Engineer: The target is 60S ribosomal protein L14 from Mesangiospermae.

Target sequence: MRYVEIGRLALVNYGKEYGRLLVIVDVIDQNKALVDAPDMVRSQMNLKRLSLTDIKIDIKRVPKKRALIEAMETAEGWNYQAGACKTQKGE

Starting nanobody, numbered sequentially: EVKLVESGGGLVQPGGSLRLSCAASGSLSSFLQVGWYRQTPGKQRDLVADILSGGNTKYGDSVKGRFTISRDNTKNTVYLQMNSLKPEDTAVYYCYGRKLYRRYYWGQGTQVTVSS

Folding the sequences together gives this model.
Amino acid sequence: MRYVEIGRLALVNYGKEYGRLLVIVDVIDQNKALVDAPDMVRSQMNLKRLSLTDIKIDIKRVPKKRALIEAMETAEGWNYQAGACKTQKGE
Amino acid sequence: EVKLVESGGGLVQPGGSLRLSCAASGSLSSFLQVGWYRQTPGKQRDLVADILSGGNTKYGDSVKGRFTISRDNTKNTVYLQMNSLKPEDTAVYYCYGRKLYRRYYWGQGTQVTVSS
Repeated sequence: MRYVEIGRLALVNYGKEYGRLLVIVDVIDQNKALVDAPDMVRSQMNLKRLSLTDIKIDIKRVPKKRALIEAMETAEGWNYQAGACKTQKGE
Repeated sequence: EVKLVESGGGLVQPGGSLRLSCAASGSLSSFLQVGWYRQTPGKQRDLVADILSGGNTKYGDSVKGRFTISRDNTKNTVYLQMNSLKPEDTAVYYCYGRKLYRRYYWGQGTQVTVSS
């Protein structure tokens, strides 16, 4: 199930940022969420601009940037072998 | 270890139609984004169409209104219906899928040729 919730990964669904991956860090109201990613400035975004994914990461509401980056790195690499860093580093 | 295999390419006359299929050997629902690019010799690959995980679609300007992308997660297959084909649609069409951290998976390509 793809709920609008803290930790939900989403993609921007139109415009110049189409396809940009980000995470919902807070739900502001029925139309807006606070979103962030390692390479962006945390900002508000209309939920209509977001395509929700099946992926949810474990973060607290409005986490510090460092914690957000760590959570996204962990979600990508840790689940398929001890050497998840190998895929990221051993290119 | 997802593999993507295209089929349905071929030779067709202008104004004709083709339907491309892209079969994924793994779960299609695990992709953030799936779709089609095409390439003519000497040029970069151009986006034809794709579908985001949430169902939103995007089309290249030159194919909008003529091509339709769809997916069937129960069959792990992405489709590209191409109508009103023109000679400029001639290209190798590649299926692709995107996963986390910019991992991209590409099919081998299927040739589409639109000619009299």

Analyst: Every structure and every effect on binding described here comes from computation, not experiment.

Engineer: The first mutant combines G54N in the binder's CDR2 with L100K in CDR3. Gly54 hydrogen-bonds through its backbone to target Ser51, and Leu100 rests against target Ile55 and Glu76. What happens?

Analyst: It ranks far worse, with no reliable placement on the target. Asparagine may restrict the loop, or lysine's charge may suit Ile55 poorly, but the pair cannot be separated.

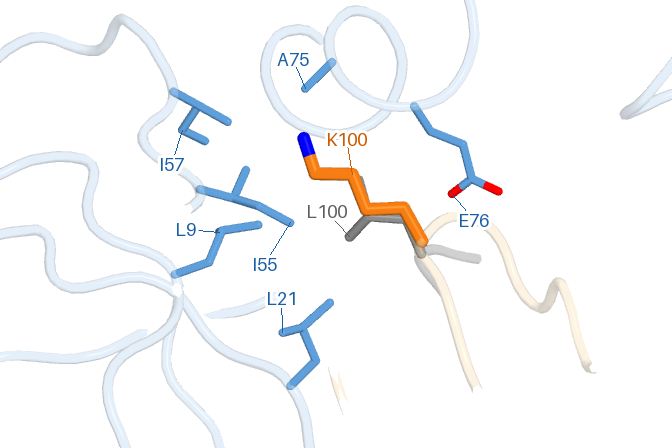
L100K overlaid on the earlier pose near target Ile55 and Glu76, with the old side chain gray, the new one orange and target residues blue. These views use one predicted model apiece and draw its polar contacts as dashes; only those that persist from model to model count as bonds in the text.

Engineer: What about K58Y with R98T? Binder Lys58 lies against target Tyr18, and Arg98 hydrogen-bonds to the backbone of target Gly19.

Analyst: Predicted binding is greatly reduced, and the binder's position is uncertain. Threonine is probably too short to replace arginine's bond, though either mutation could be responsible.

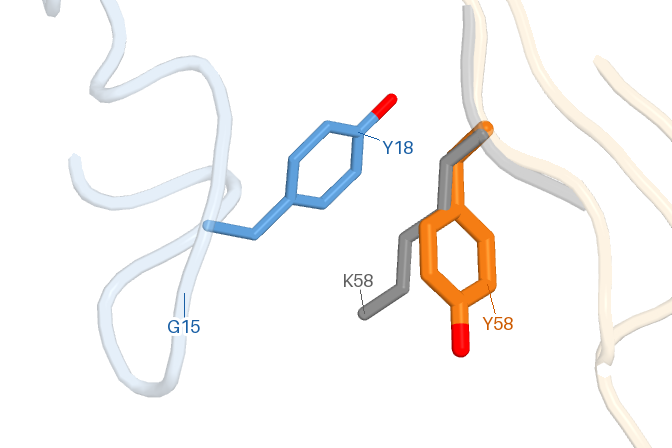
K58Y overlaid on the earlier pose beside target Gly15 and Tyr18.

Engineer: And L32Y with L100K? In CDR1, Leu32 contacts target Leu21 and Thr53, while Leu100 meets target Ile55 and Glu76.

Analyst: The calculation strongly disfavors it and finds no dependable pose. Tyrosine could crowd that patch. Lys100 is shared with the first mutant, which makes it a suspect without isolating it.

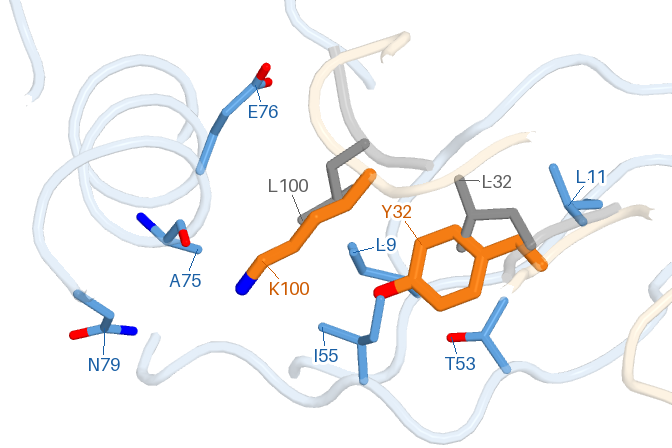
L32Y and L100K overlaid on the earlier pose near target Thr53, Ile55 and Glu76.

Engineer: Next comes R98K with Y101F in CDR3. Arg98 bonds to the target's Gly19 backbone, and Tyr101 touches target Met72, Glu73 and Glu76.

Analyst: This ranks worse, and its pose is too uncertain to read. Lysine keeps the charge but lacks arginine's guanidinium group, while phenylalanine lacks the hydroxyl. Either loss might matter.

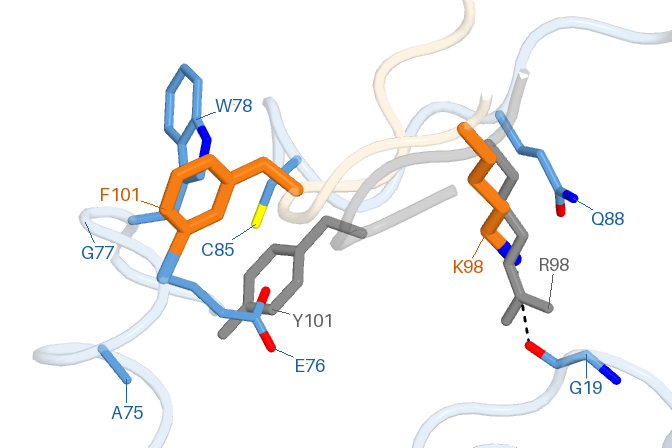
R98K and Y101F with target Gly19, Glu76 and Trp78.

Engineer: How does D50Y do? Asp50, in CDR2, both hydrogen-bonds to target Tyr18 and sits against it.

Analyst: Predicted affinity decreases sharply, leaving no trustworthy pose. A bulky ring is probably a poor substitute for a small hydrogen-bond acceptor here.

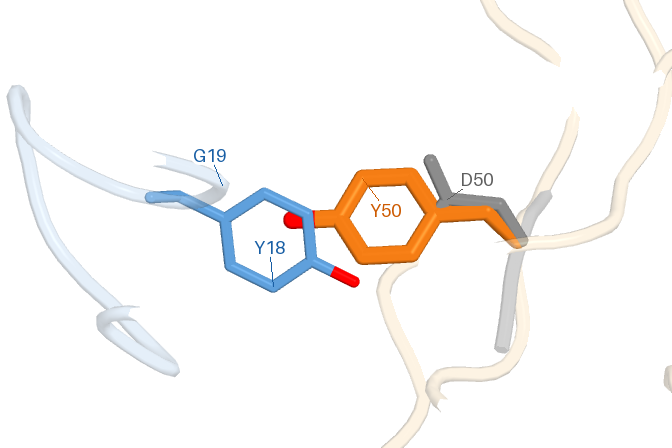
D50Y overlaid on the earlier pose beside target Tyr18 and Gly19.

Engineer: What about L100G, removing the binder side chain that meets target Ile55 and Glu76?

Analyst: Predicted binding is improved, and this becomes the working design. Gly100 only grazes target Leu21 and Glu76, but the pose shifts. Binder Tyr101 reaches target Leu21, and the backbone of binder Arg102 bonds to Glu76. Binder Asn56 trades its bond to target Ser51 for one to the target's Asn13 backbone. Less bulk and more flexibility may let the neighbors settle closer.

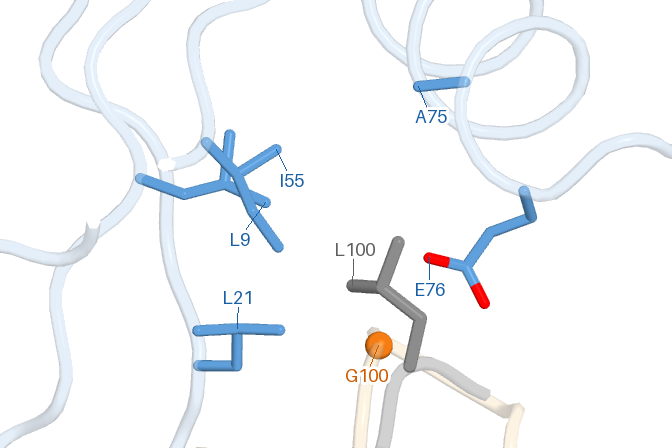
L100G with target Leu21, Ile55 and Glu76.

Engineer: On that design, how does L52T fare? The binder's Leu52, in CDR2, nestles against target Leu11, Asn13 and Tyr18.

Analyst: It ranks worse. Threonine keeps Leu11 and Tyr18 but loses Asn13, and the pose shifts. Binder Tyr101, Arg102 and Arg103 each lose an interaction with target Glu76. Leucine's reach may help seat the whole binder.

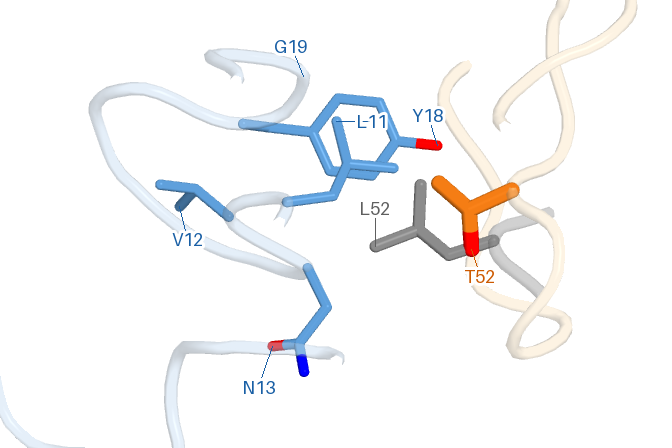
L52T with target Leu11, Asn13 and Tyr18.

Engineer: And Y101F alone? Binder Tyr101 now contacts target Leu21, Pro38, Met72 and Glu76, hydrogen-bonds to Asp39, and bonds through its backbone to Glu76.

Analyst: Predicted binding is essentially unchanged, so the working design stays. Phenylalanine keeps the backbone bond and most of the packing, although the Asp39 hydrogen bond and binder Arg103's salt bridge to Glu76 disappear. The ring seems to matter more than the hydroxyl. That casts suspicion on R98K in the earlier pair, though the background differed.

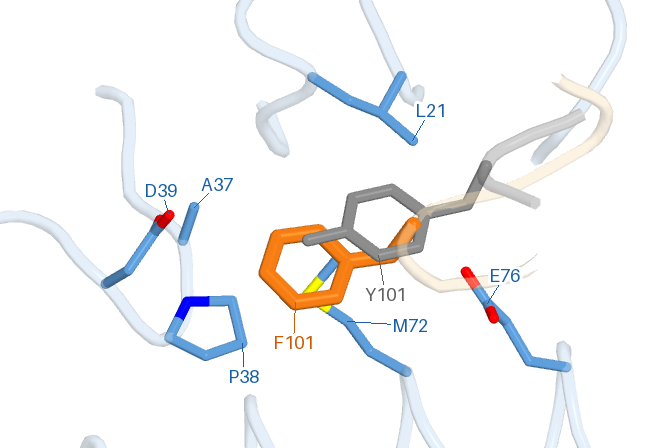
Y101F with target Leu21, Pro38, Asp39, Met72 and Glu76.

Engineer: What does T57I do? Thr57, in CDR2, only brushes target Tyr18.

Analyst: It ranks about the same. Isoleucine is just as peripheral, so its extra hydrophobic surface probably goes unused. Binder Asn56 regains its bond to target Ser51 without evident benefit.

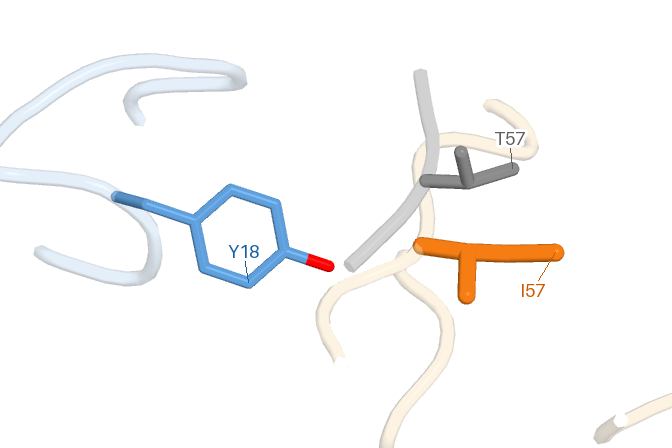
T57I beside target Tyr18.

Engineer: Now Y101F with R103K. Binder Tyr101 spans target Leu21, Pro38, Met72 and Glu76 and bonds to Asp39. Arg103, also in CDR3, makes a salt bridge and a backbone hydrogen bond to Glu76.

Analyst: The calculation has no clear preference. Phe101 keeps the packing and adds target Leu9, Lys103 hardly reaches Glu76, and binder Asn56 again bonds to target Ser51. The salt bridge appears dispensable, unless those gains offset its loss.

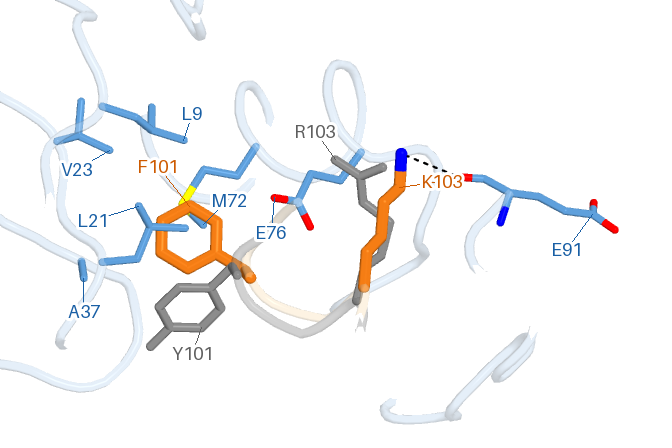
Y101F and R103K with target Leu9, Leu21, Met72 and Glu76.

Engineer: And R103K by itself, replacing that arginine at target Glu76?

Analyst: Predicted affinity holds about level. Lysine lies along Glu76 and hydrogen-bonds to its backbone, with no salt bridge. Binder Tyr101 picks up target Ala37 and the Asp39 backbone. Either long, basic side chain seems acceptable, and the working design keeps arginine.

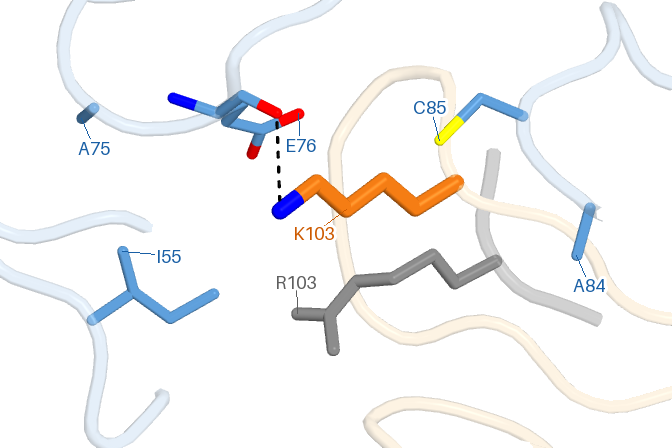
R103K with target Ala75 and Glu76.

Engineer: What about L32Q? Binder Leu32 currently covers target Leu21, Thr53 and Ile55.

Analyst: Predicted binding is reduced. The binder adopts a different pose, in which glutamine merely skims target Gly19. A polar amide is probably a poor partner for the largely hydrophobic patch that leucine covered.

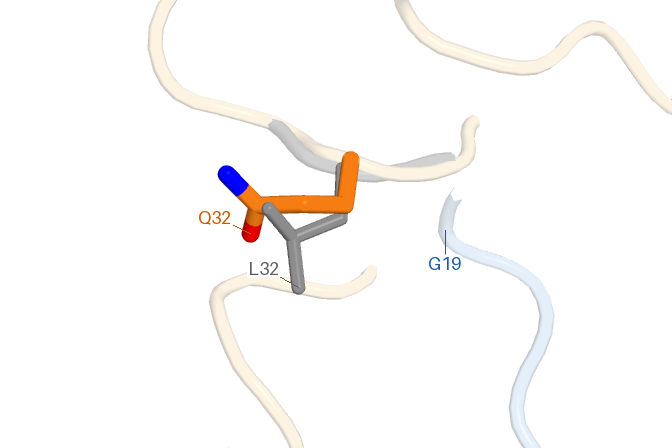
L32Q near target Gly19, with the old binder overlaid on the new pose.

Engineer: And D50L, at the binder aspartate that hydrogen-bonds to target Tyr18?

Analyst: The calculation disfavors it. Leucine touches Tyr18 but cannot bond to it. New hydrogen bonds form elsewhere, but binder Arg98 and Asn56 lose theirs to the backbone of target Gly19 and Asn13. Together with D50Y, this suggests that position 50 needs a small polar partner for Tyr18.

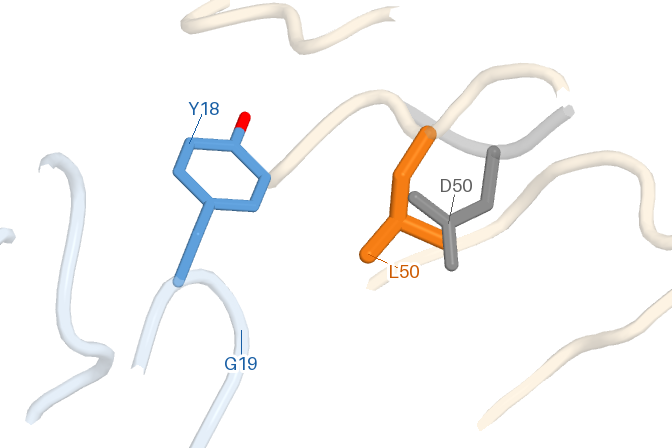
D50L with target Tyr18 and Gly19.

Engineer: How about I51E with L52F in CDR2? Ile51 has only glancing contact with target Tyr18, while Leu52 sits against target Leu11, Asn13 and Tyr18.

Analyst: That mutant ranks far worse, and no credible pose emerges. Phenylalanine may be too large, or glutamate may unsettle the loop, since this isoleucine usually faces the nanobody's core. Neither can be singled out.

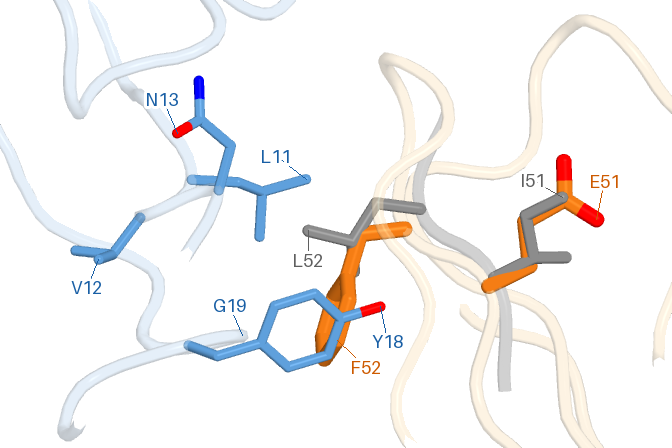
I51E and L52F overlaid on the earlier pose near target Leu11, Asn13 and Tyr18.

Engineer: What does T57A do, trimming the binder threonine that grazes target Tyr18?

Analyst: Predicted binding is practically unchanged. Alanine keeps the same faint contact, so threonine's hydroxyl and branching appear to contribute little.

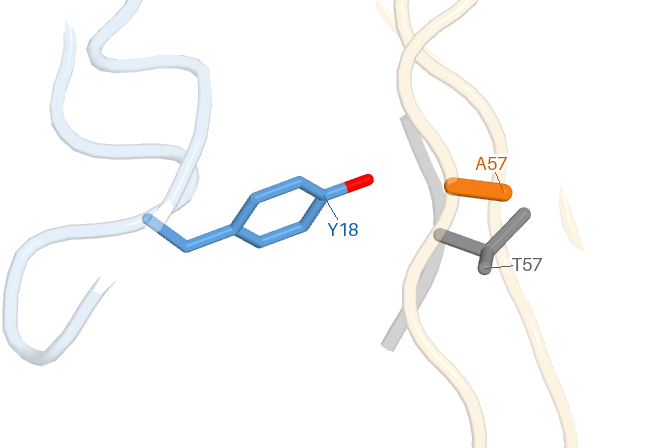
T57A beside target Tyr18.

Engineer: And T57V, at the same spot near target Tyr18?

Analyst: It ranks level with the working design. Valine also stays on the fringe, while binder Tyr101 adds a bond to the target's Asp39 backbone. With isoleucine, alanine and valine all neutral, position 57 looks tolerant.

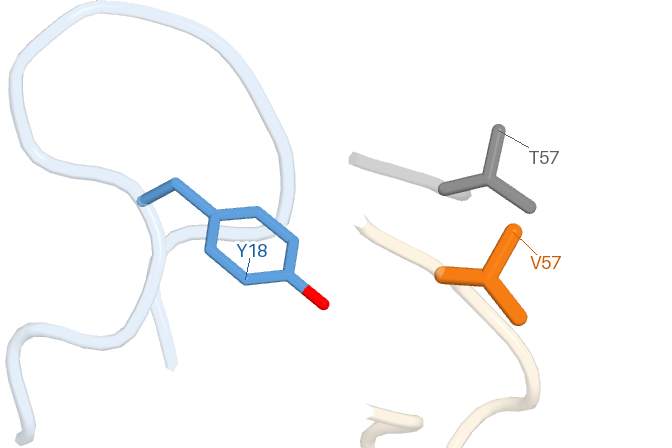
T57V beside target Tyr18.

Engineer: What about S53T in CDR2? Binder Ser53 started with a backbone bond to target Arg2, but in the working design it only brushes target Leu11.

Analyst: Predicted affinity increases, and the mutation joins L100G in the working design. The binder's new Thr53 hydrogen-bonds to target Arg2, and binder Asn56 recovers its bond to target Ser51. That recovery also occurred in neutral mutants, so Arg2 is the likelier explanation. The added methyl may help orient the hydroxyl.

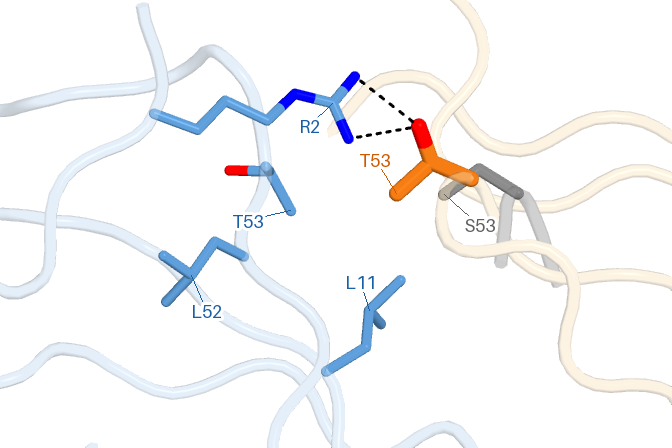
S53T with target Arg2 and Leu11.

Engineer: And N56H with Y101W? Binder Asn56 touches target Asn13, bonds to Ser51, and bonds through its backbone to Tyr18. Binder Tyr101 contacts target Leu21, Pro38, Met72 and Glu76, with hydrogen bonds to Asp39 and Glu76.

Analyst: The calculation favors it, so both mutations are kept. His56 retains Asn13 and Tyr18 but loses Ser51. Trp101 retains Leu21, Met72 and the backbone bond to Glu76, and binder Arg103 gains a backbone bond to Glu76. The larger rings may fit their surfaces better, but the contacts do not clearly explain the gain, and neither mutation can take the credit alone.

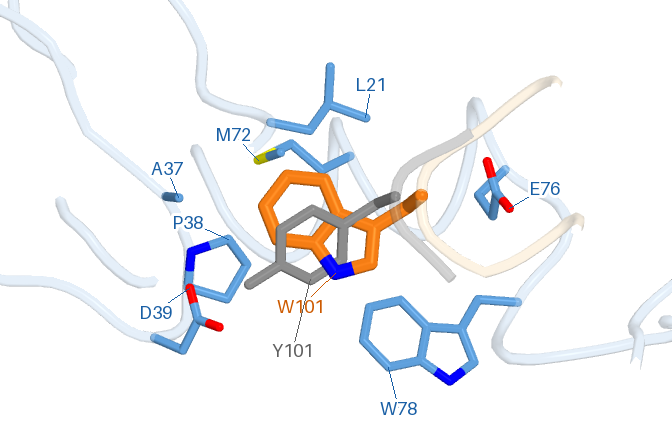
Y101W with target Leu21, Met72, Glu76 and Trp78.

Engineer: Which design is best overall?

Analyst: That last one, carrying S53T, N56H, L100G and Y101W. It ranks far better than the start, with moderate confidence in its predicted interface.

Final sequence: EVKLVESGGGLVQPGGSLRLSCAASGSLSSFLQVGWYRQTPGKQRDLVADILTGGHTKYGDSVKGRFTISRDNTKNTVYLQMNSLKPEDTAVYYCYGRKGWRRYYWGQGTQVTVSS

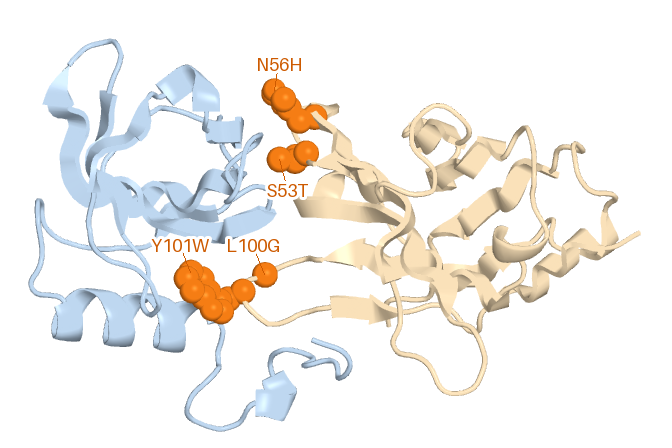
The final complex, with the target pale blue, the binder pale orange and side chains that differ from the start as orange spheres.

Engineer: So what does this target want from a binder?

Analyst: In CDR2, the predictions favor Asp50 bonding to target Tyr18, a medium-sized hydrophobe like Leu52 against target Leu11, Asn13 and Tyr18, and threonine at 53 to reach target Arg2. Binder His56 and Lys58 also engage Tyr18, while position 57 tolerates several side chains.

Around target Leu21, they favor binder Leu32, glycine at 100 and an aromatic ring at 101 that also meets target Met72. Binder Arg98, bonding to the target's Gly19 backbone, looks worth keeping, though it was only changed in pairs. The backbone of binder residues 101 to 103 holds target Glu76, and either arginine or lysine serves at 103.

The predictions disfavor leucine or tyrosine at binder position 50, glutamine at 32 and the shorter threonine at 52. Lysine at 100 and bulky rings at 32 or 52 also warrant caution, though each fared badly only alongside another mutation.